Researcher: The target is the FDX-ACB domain of the phenylalanine--tRNA ligase beta subunit from Mycoplasmoides gallisepticum, and the binder is a nanobody.

Target sequence: DHYQEVTRDITFQLKNEVDFNSFINVINSFNKLSKWEIISIFDATNQIDTNKTYQPTKYTVRCYLKQGDKTYTTKEINQIFDELIDLMKTKQILI

Starting nanobody: QVQLQESGGGLVQAGGSLRLSCAASGNIFIIVYIGWYRQAPGKEREFVAAISTDGDIIYADSVKGRFTISRDNAKNTVYLQMNSLKPEDTAVYYCASLSGYYWGQGTQVTVSS

This is the structural model for those sequences.
């Protein structure tokens, strides 16, 4: 199989009450990914600690799509990731 | 090829402390976050903590404030300091990449009451 690997980086914020295990369980339940990896965490709160307005931590996840029997169109890719985002929102994971 | 090797497991009384180590070798440049999962008998494997090469840390809620993860990049070793241990922390602890693509063989931690 020589189809080019399809990846999408998603940057998001988790709700404060969400245990990271919940994120892991939800993303692993989305069966259209072959794997995923967090490639960065950005935490702007490392600035001066004076109770200034906190900017929530941002996570960037690289998602790898499972190979199909064809090359995905841009529309198909967008639909897959809309489904992932909708799943995470339905499961109360994302802000 | 990445190899992860745990050490430091054992038997400890409730309220006690234990420190786990995970030595990473091989093509470790492909792993940004290394950390720990655990699995108790009859339960699903769960994420515990992870740390990046830059020192960014993620903890599961169940261990926040009791466990501390750290990393020595010169030794390619990740440490899990486990304090205030409870019988519920009894499990096989696995060193792993955050997504679970690479795994160590596991080390048993048993917390007696």
């Amino acid at each position: 199989d020589h189809y080019q690997e399809v990846t999408r980086d998603i940057t998001f914020q988790l709700k404060n009450e969400v245990d990271f295990n919940s994120f892991i369980n939800v993303i692993n339940s989305f069966n259209k990914l072959s794997k995923w990896e967090i490639i960065s965490i950005f935490d702007a709160t490392n600035q001066i600690d004076t109770n200034k307005t906190y900017q929530p931590t941002k996570y960037t996840v690289r998602c790898y799509l499972k190979q199909g029997d064809k090359t995905y169109t841009t529309k198909e890719i967008n639909q897959i990731f809309d489904e992932l985002i909708d799943l995470m929102k339905t499961k109360q994971i994302l802000i | 090829q990445v190899q992860l090797q745990e050490s430091g497991g054992g038997l400890v009384q409730a309220g006690g402390s234990l420190r786990l180590s995970c030595a990473a070798s091989g093509n470790i440049f492909i792993i940004v976050y290394i950390g720990w999962y655990r699995q108790a008998p009859g339960k699903e494997r769960e994420f515990v903590a992870a740390i990046s090469t830059d020192g960014d840390i993620i903890y599961a809620d169940s261990v926040k404030g009791r466990f501390t993860i750290s990393r020595d990049n010169a030794k390619n070793t990740v440490y899990l300091q486990m304090n205030s241990l409870k019988p519920e922390d009894t499990a096989v602890y696995y060193c792993a990449s955050l997504s679970g693509y690479y795994w160590g063989q596991g080390t048993q931690v048993t917390v007696s009451s």

Where is the site?

Modeller: It spans the target's helical residues F20, N21, I24 and N28, strand residues W36, E37, I38, I41 and Y59, and loop residues N16, V18 and D19. Numbering is sequential, without an antibody scheme. Nothing here is assayed: all structures and effects on binding are computed. Each round is compared with the baseline, the best design so far.

Researcher: What does Y to D at position 33, in the nanobody's CDR1, do?

Modeller: It is predicted to be severely damaging. Y33 rests against target I38 and I41, whereas the variant has no reliable pose. A short, charged side chain probably makes a poor partner for these hydrophobic residues.

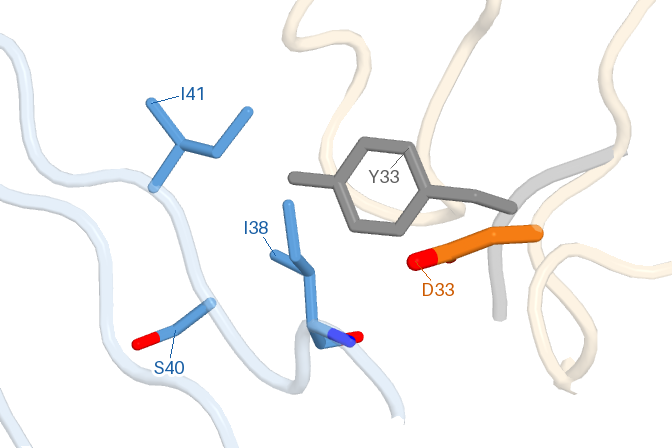
Y to D at position 33, overlaid on the earlier pose, with the old side chain gray, the new one orange and target I38, S40 and I41 blue. Dashes in these pictures mark polar contacts in a single prediction; the text follows the consensus of the predictions, so the two can differ.

Researcher: And Y to V at position 33?

Modeller: That is predicted to be damaging, and the pose is uncertain. Valine is hydrophobic, but in this loop it may be too short to replace the ring's coverage of target I38 and I41.

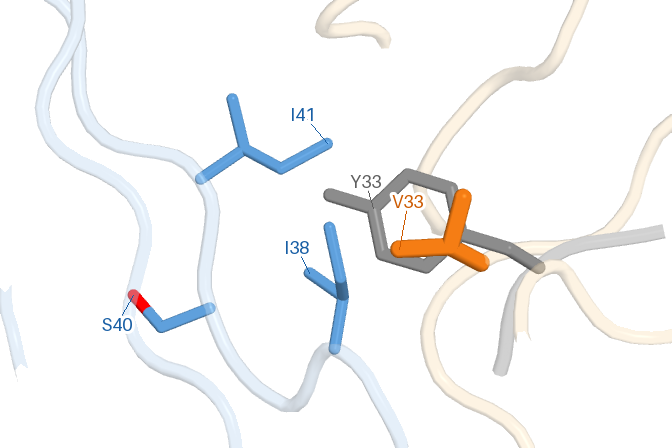
Y to V at position 33, beside target I38, S40 and I41.

Researcher: What about V to N at position 32, I to L at position 34 and Y to R at position 101?

Modeller: Together they are predicted to be severely damaging. In CDR1, V32 grazes target I38 and I34 makes no lasting contact; neither does Y101 in CDR3. The variant has no dependable pose, and no single mutation can be blamed.

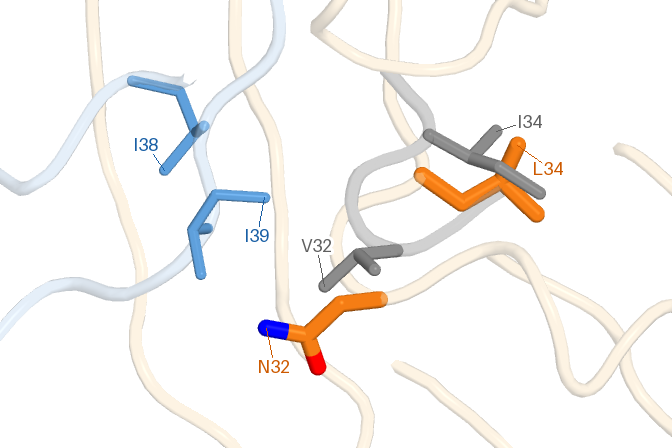
V to N at position 32 and I to L at position 34, near target I38 and I39.

Researcher: How does L to N at position 98, in CDR3, fare?

Modeller: The prediction is that it is damaging. L98 nestles against target F20 and I38, while the variant cannot be placed confidently. Asparagine is similar in size, so its polarity is the likely problem.

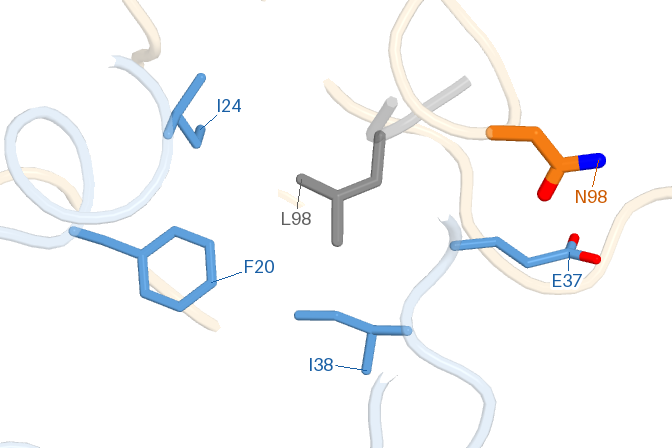
L to N at position 98, overlaid on the earlier pose, with target F20, I24, E37 and I38.

Researcher: And I to M at position 30, in CDR1?

Modeller: It is predicted to be tolerated, with essentially no change. Both side chains only brush target E37, so little seems at stake. The baseline keeps I30.

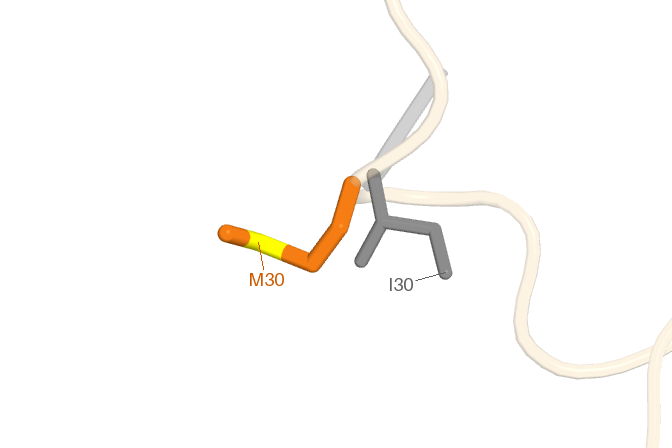
I to M at position 30, with no target residue close enough to draw.

Researcher: What about Y to F at position 33?

Modeller: This is predicted to be advantageous, and F33 enters the baseline. The ring still lies against target I38 and I41. With the same partners, the gain may come from removing a hydroxyl that is poorly accommodated there.

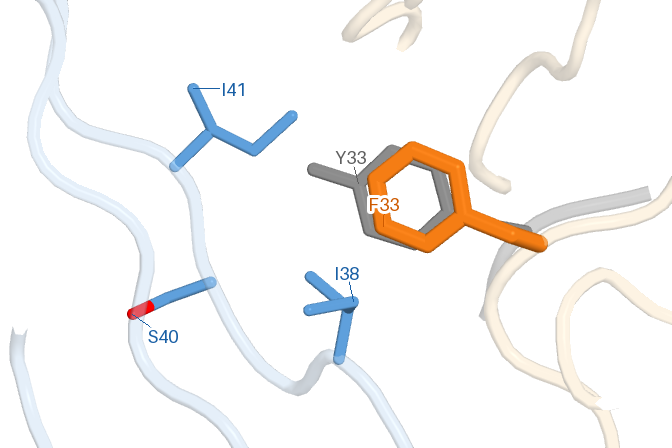
Y to F at position 33, beside target I38, S40 and I41.

Researcher: Next are V to F at position 32, F to W at position 33 and Y to S at position 101.

Modeller: The combination is predicted to be advantageous, and all three carry forward. W33 keeps the contacts with target I38 and I41 and adds a hydrogen bond to I38's backbone, plausibly through its indole NH. F32, like valine, skims target E37 and I38, and position 101 still has no steady contact. Nanobody D56 loosens from target I41. The new bond may help, but this round cannot apportion credit.

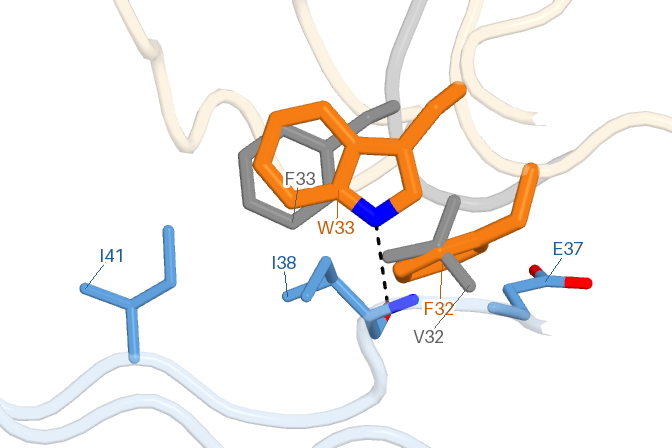
F to W at position 33 and V to F at position 32, with target E37, I38 and I41.

Researcher: What does L to F at position 98 do?

Modeller: It is predicted to be severely damaging. L98 now sits against target W36 and I38, and phenylalanine leaves no convincing pose. The rigid ring may not fit where leucine does.

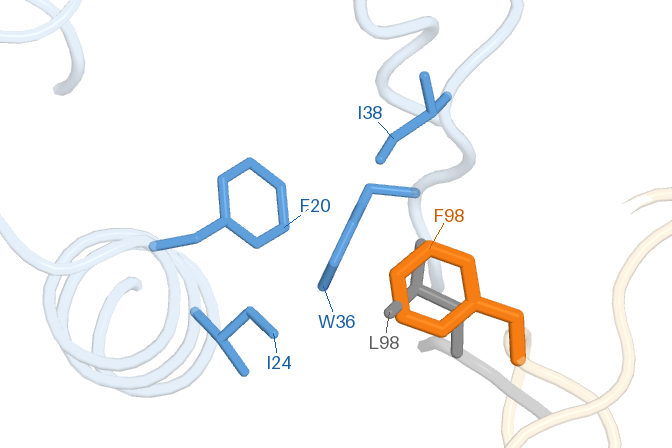
L to F at position 98, among target F20, I24, W36 and I38.

Researcher: And F to S at position 29, W to Y at position 33 and T to N at position 53?

Modeller: The set is predicted to be highly damaging. Y33 still meets target I38 and I41 but lacks the backbone hydrogen bond. Positions 29 in CDR1 and 53 in CDR2 have no steady contact before or after. That makes position 33 the suspect, though indirect effects remain possible.

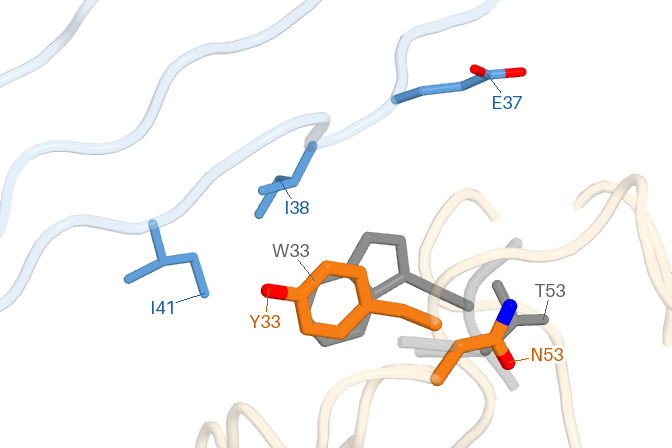
W to Y at position 33 and T to N at position 53, with target E37, I38 and I41.

Researcher: How about S to L at position 99, in CDR3?

Modeller: The model predicts it to be severely damaging. S99 lies against target W36, and the leucine variant has no trustworthy pose. There may be little room for a larger side chain.

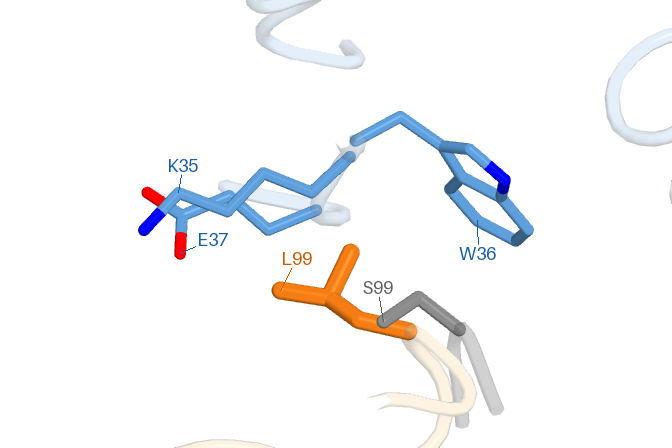
S to L at position 99, near target K35, W36 and E37.

Researcher: What of D to N at position 56, L to D at position 98 and S to A at position 99?

Modeller: These are predicted to be severely damaging together. D56, in CDR2, grazes target I41, L98 contacts W36 and I38, and S99 meets W36; the variant's pose is unresolved. Burying a charge at 98 is a plausible cause, but it is not isolated.

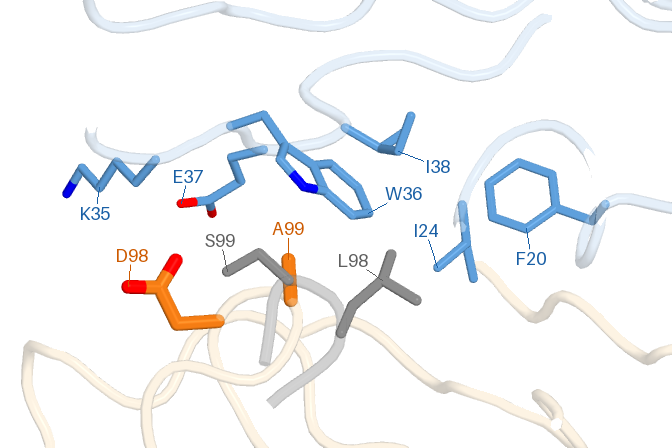
L to D at position 98 and S to A at position 99, overlaid on the earlier pose, near target F20, W36 and I38.

Researcher: And D to N at position 56, I to L at position 58 and S to H at position 99?

Modeller: This trio is predicted to be highly damaging. N56 sits more firmly on target I41, L58 in CDR2 keeps isoleucine's partners F20, I41 and Y59, and H99 still meets target W36. The contacts do not explain the loss.

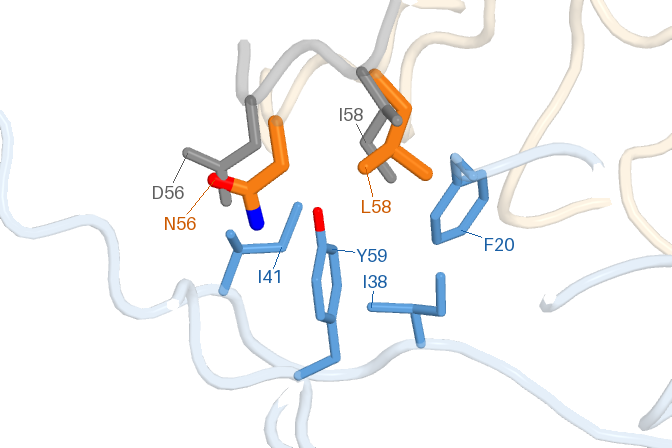
I to L at position 58 and D to N at position 56, with target F20, I38, I41 and Y59.

Researcher: What happens with W to V at position 33?

Modeller: It is predicted to be tolerated, about level with the baseline, which keeps W33. Valine retains target I38 but loses I41 and the hydrogen bond. Meanwhile nanobody F32 settles onto target I38, I39 and S40. That ring may compensate, which could explain why valine fares poorly when position 32 is also valine.

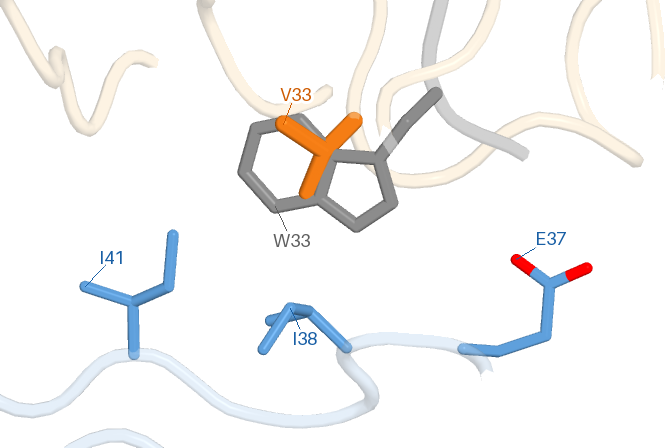
W to V at position 33, beside target E37, I38 and I41.

Researcher: And L to W at position 98?

Modeller: That is predicted to be severely damaging. Leucine's fit against target W36 and I38 gives way to an uncertain pose. As with phenylalanine, excess bulk is a likely reason.

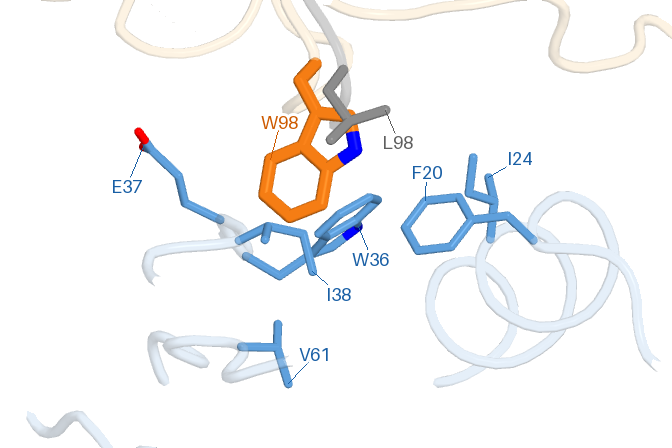
L to W at position 98, overlaid on the earlier pose, near target F20, I24, W36 and I38.

Researcher: What about W to Y at position 33 alone?

Modeller: By itself it is predicted to be highly damaging. Contact with target I38 and I41 persists, but the backbone bond goes. Since valine loses that bond and is tolerated, its loss cannot be the whole story. Tyrosine may also place its hydroxyl badly while leaving F32 no room to compensate.

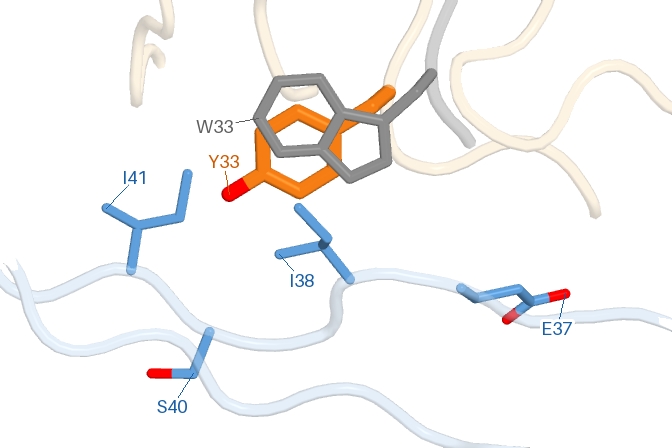
W to Y at position 33, with target E37, I38, S40 and I41.

Researcher: Now D to M at position 56, I to Y at position 58 and L to W at position 98?

Modeller: Jointly they are predicted to be severely damaging. In the baseline, D56 brushes target I41, I58 contacts F20, I41 and Y59, and L98 contacts W36 and I38. The variant has no reliable pose. W98 alone does comparable harm, so we learn little about the other two.

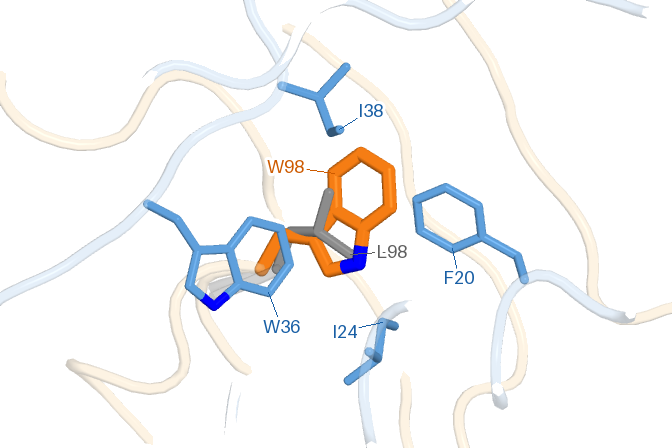
L to W at position 98, overlaid on the earlier pose, with target F20, I24, W36 and I38.

Researcher: How does S to P at position 99 fare?

Modeller: Proline is predicted to be highly damaging. Like serine it touches target W36, so contacts give no explanation. Its constrained backbone may distort CDR3.

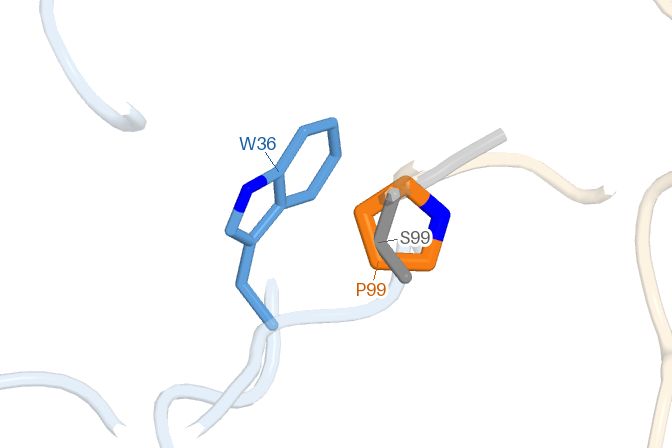
S to P at position 99, beside target W36.

Researcher: And I to L at position 34 alone?

Modeller: It is predicted to be advantageous and joins the baseline. Neither residue steadily contacts the target, so any effect is presumably indirect, perhaps through support of neighbouring W33. Its earlier companions, N32 and R101, look the likelier culprits in that round.

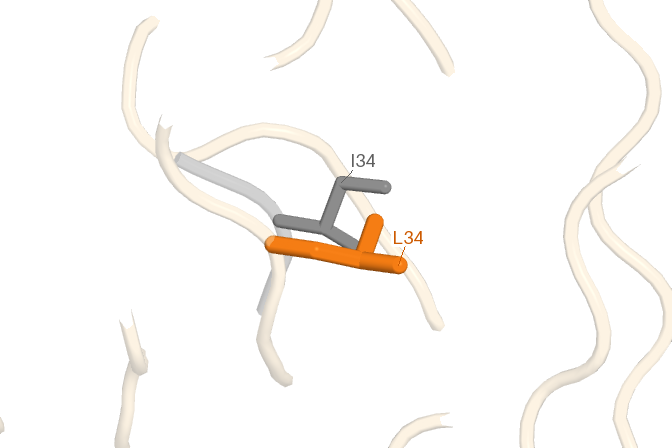
I to L at position 34, with no target residue close enough to draw.

Researcher: Which design is best overall?

Modeller: The one carrying F32, W33, L34 and S101. It is predicted to be far better than the start, with moderate confidence in its interface.

Final nanobody: QVQLQESGGGLVQAGGSLRLSCAASGNIFIIFWLGWYRQAPGKEREFVAAISTDGDIIYADSVKGRFTISRDNAKNTVYLQMNSLKPEDTAVYYCASLSGSYWGQGTQVTVSS

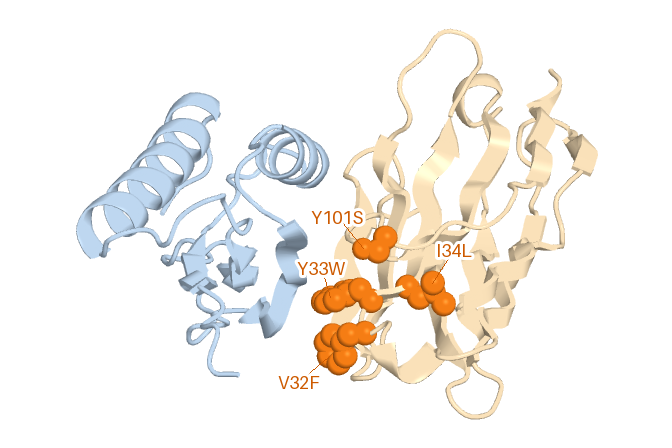
The final complex, with the target pale blue, the nanobody pale orange and side chains that differ from the start as orange spheres.

Researcher: What does this target want from a binder?

Modeller: The predictions favor close-fitting hydrophobic coverage. In the nanobody, W33 covers target I38 and I41 and bonds to I38's backbone. L98 meets target W36 and I38, and small S99 lies against W36. I58 contacts target F20, I41 and Y59, with D56 also on I41, though neither position is varied alone.

Two unvaried framework residues contribute. F47 rests on target F20 and I24 and makes a backbone hydrogen bond with N21. D61 makes one with target D19, despite their like charges.

The predictions favor tryptophan at 33, with valine tolerated alongside F32, and leucine at 34 and 98. They argue against aspartate or tyrosine at 33, polar or aromatic replacements at 98, and leucine or proline at 99.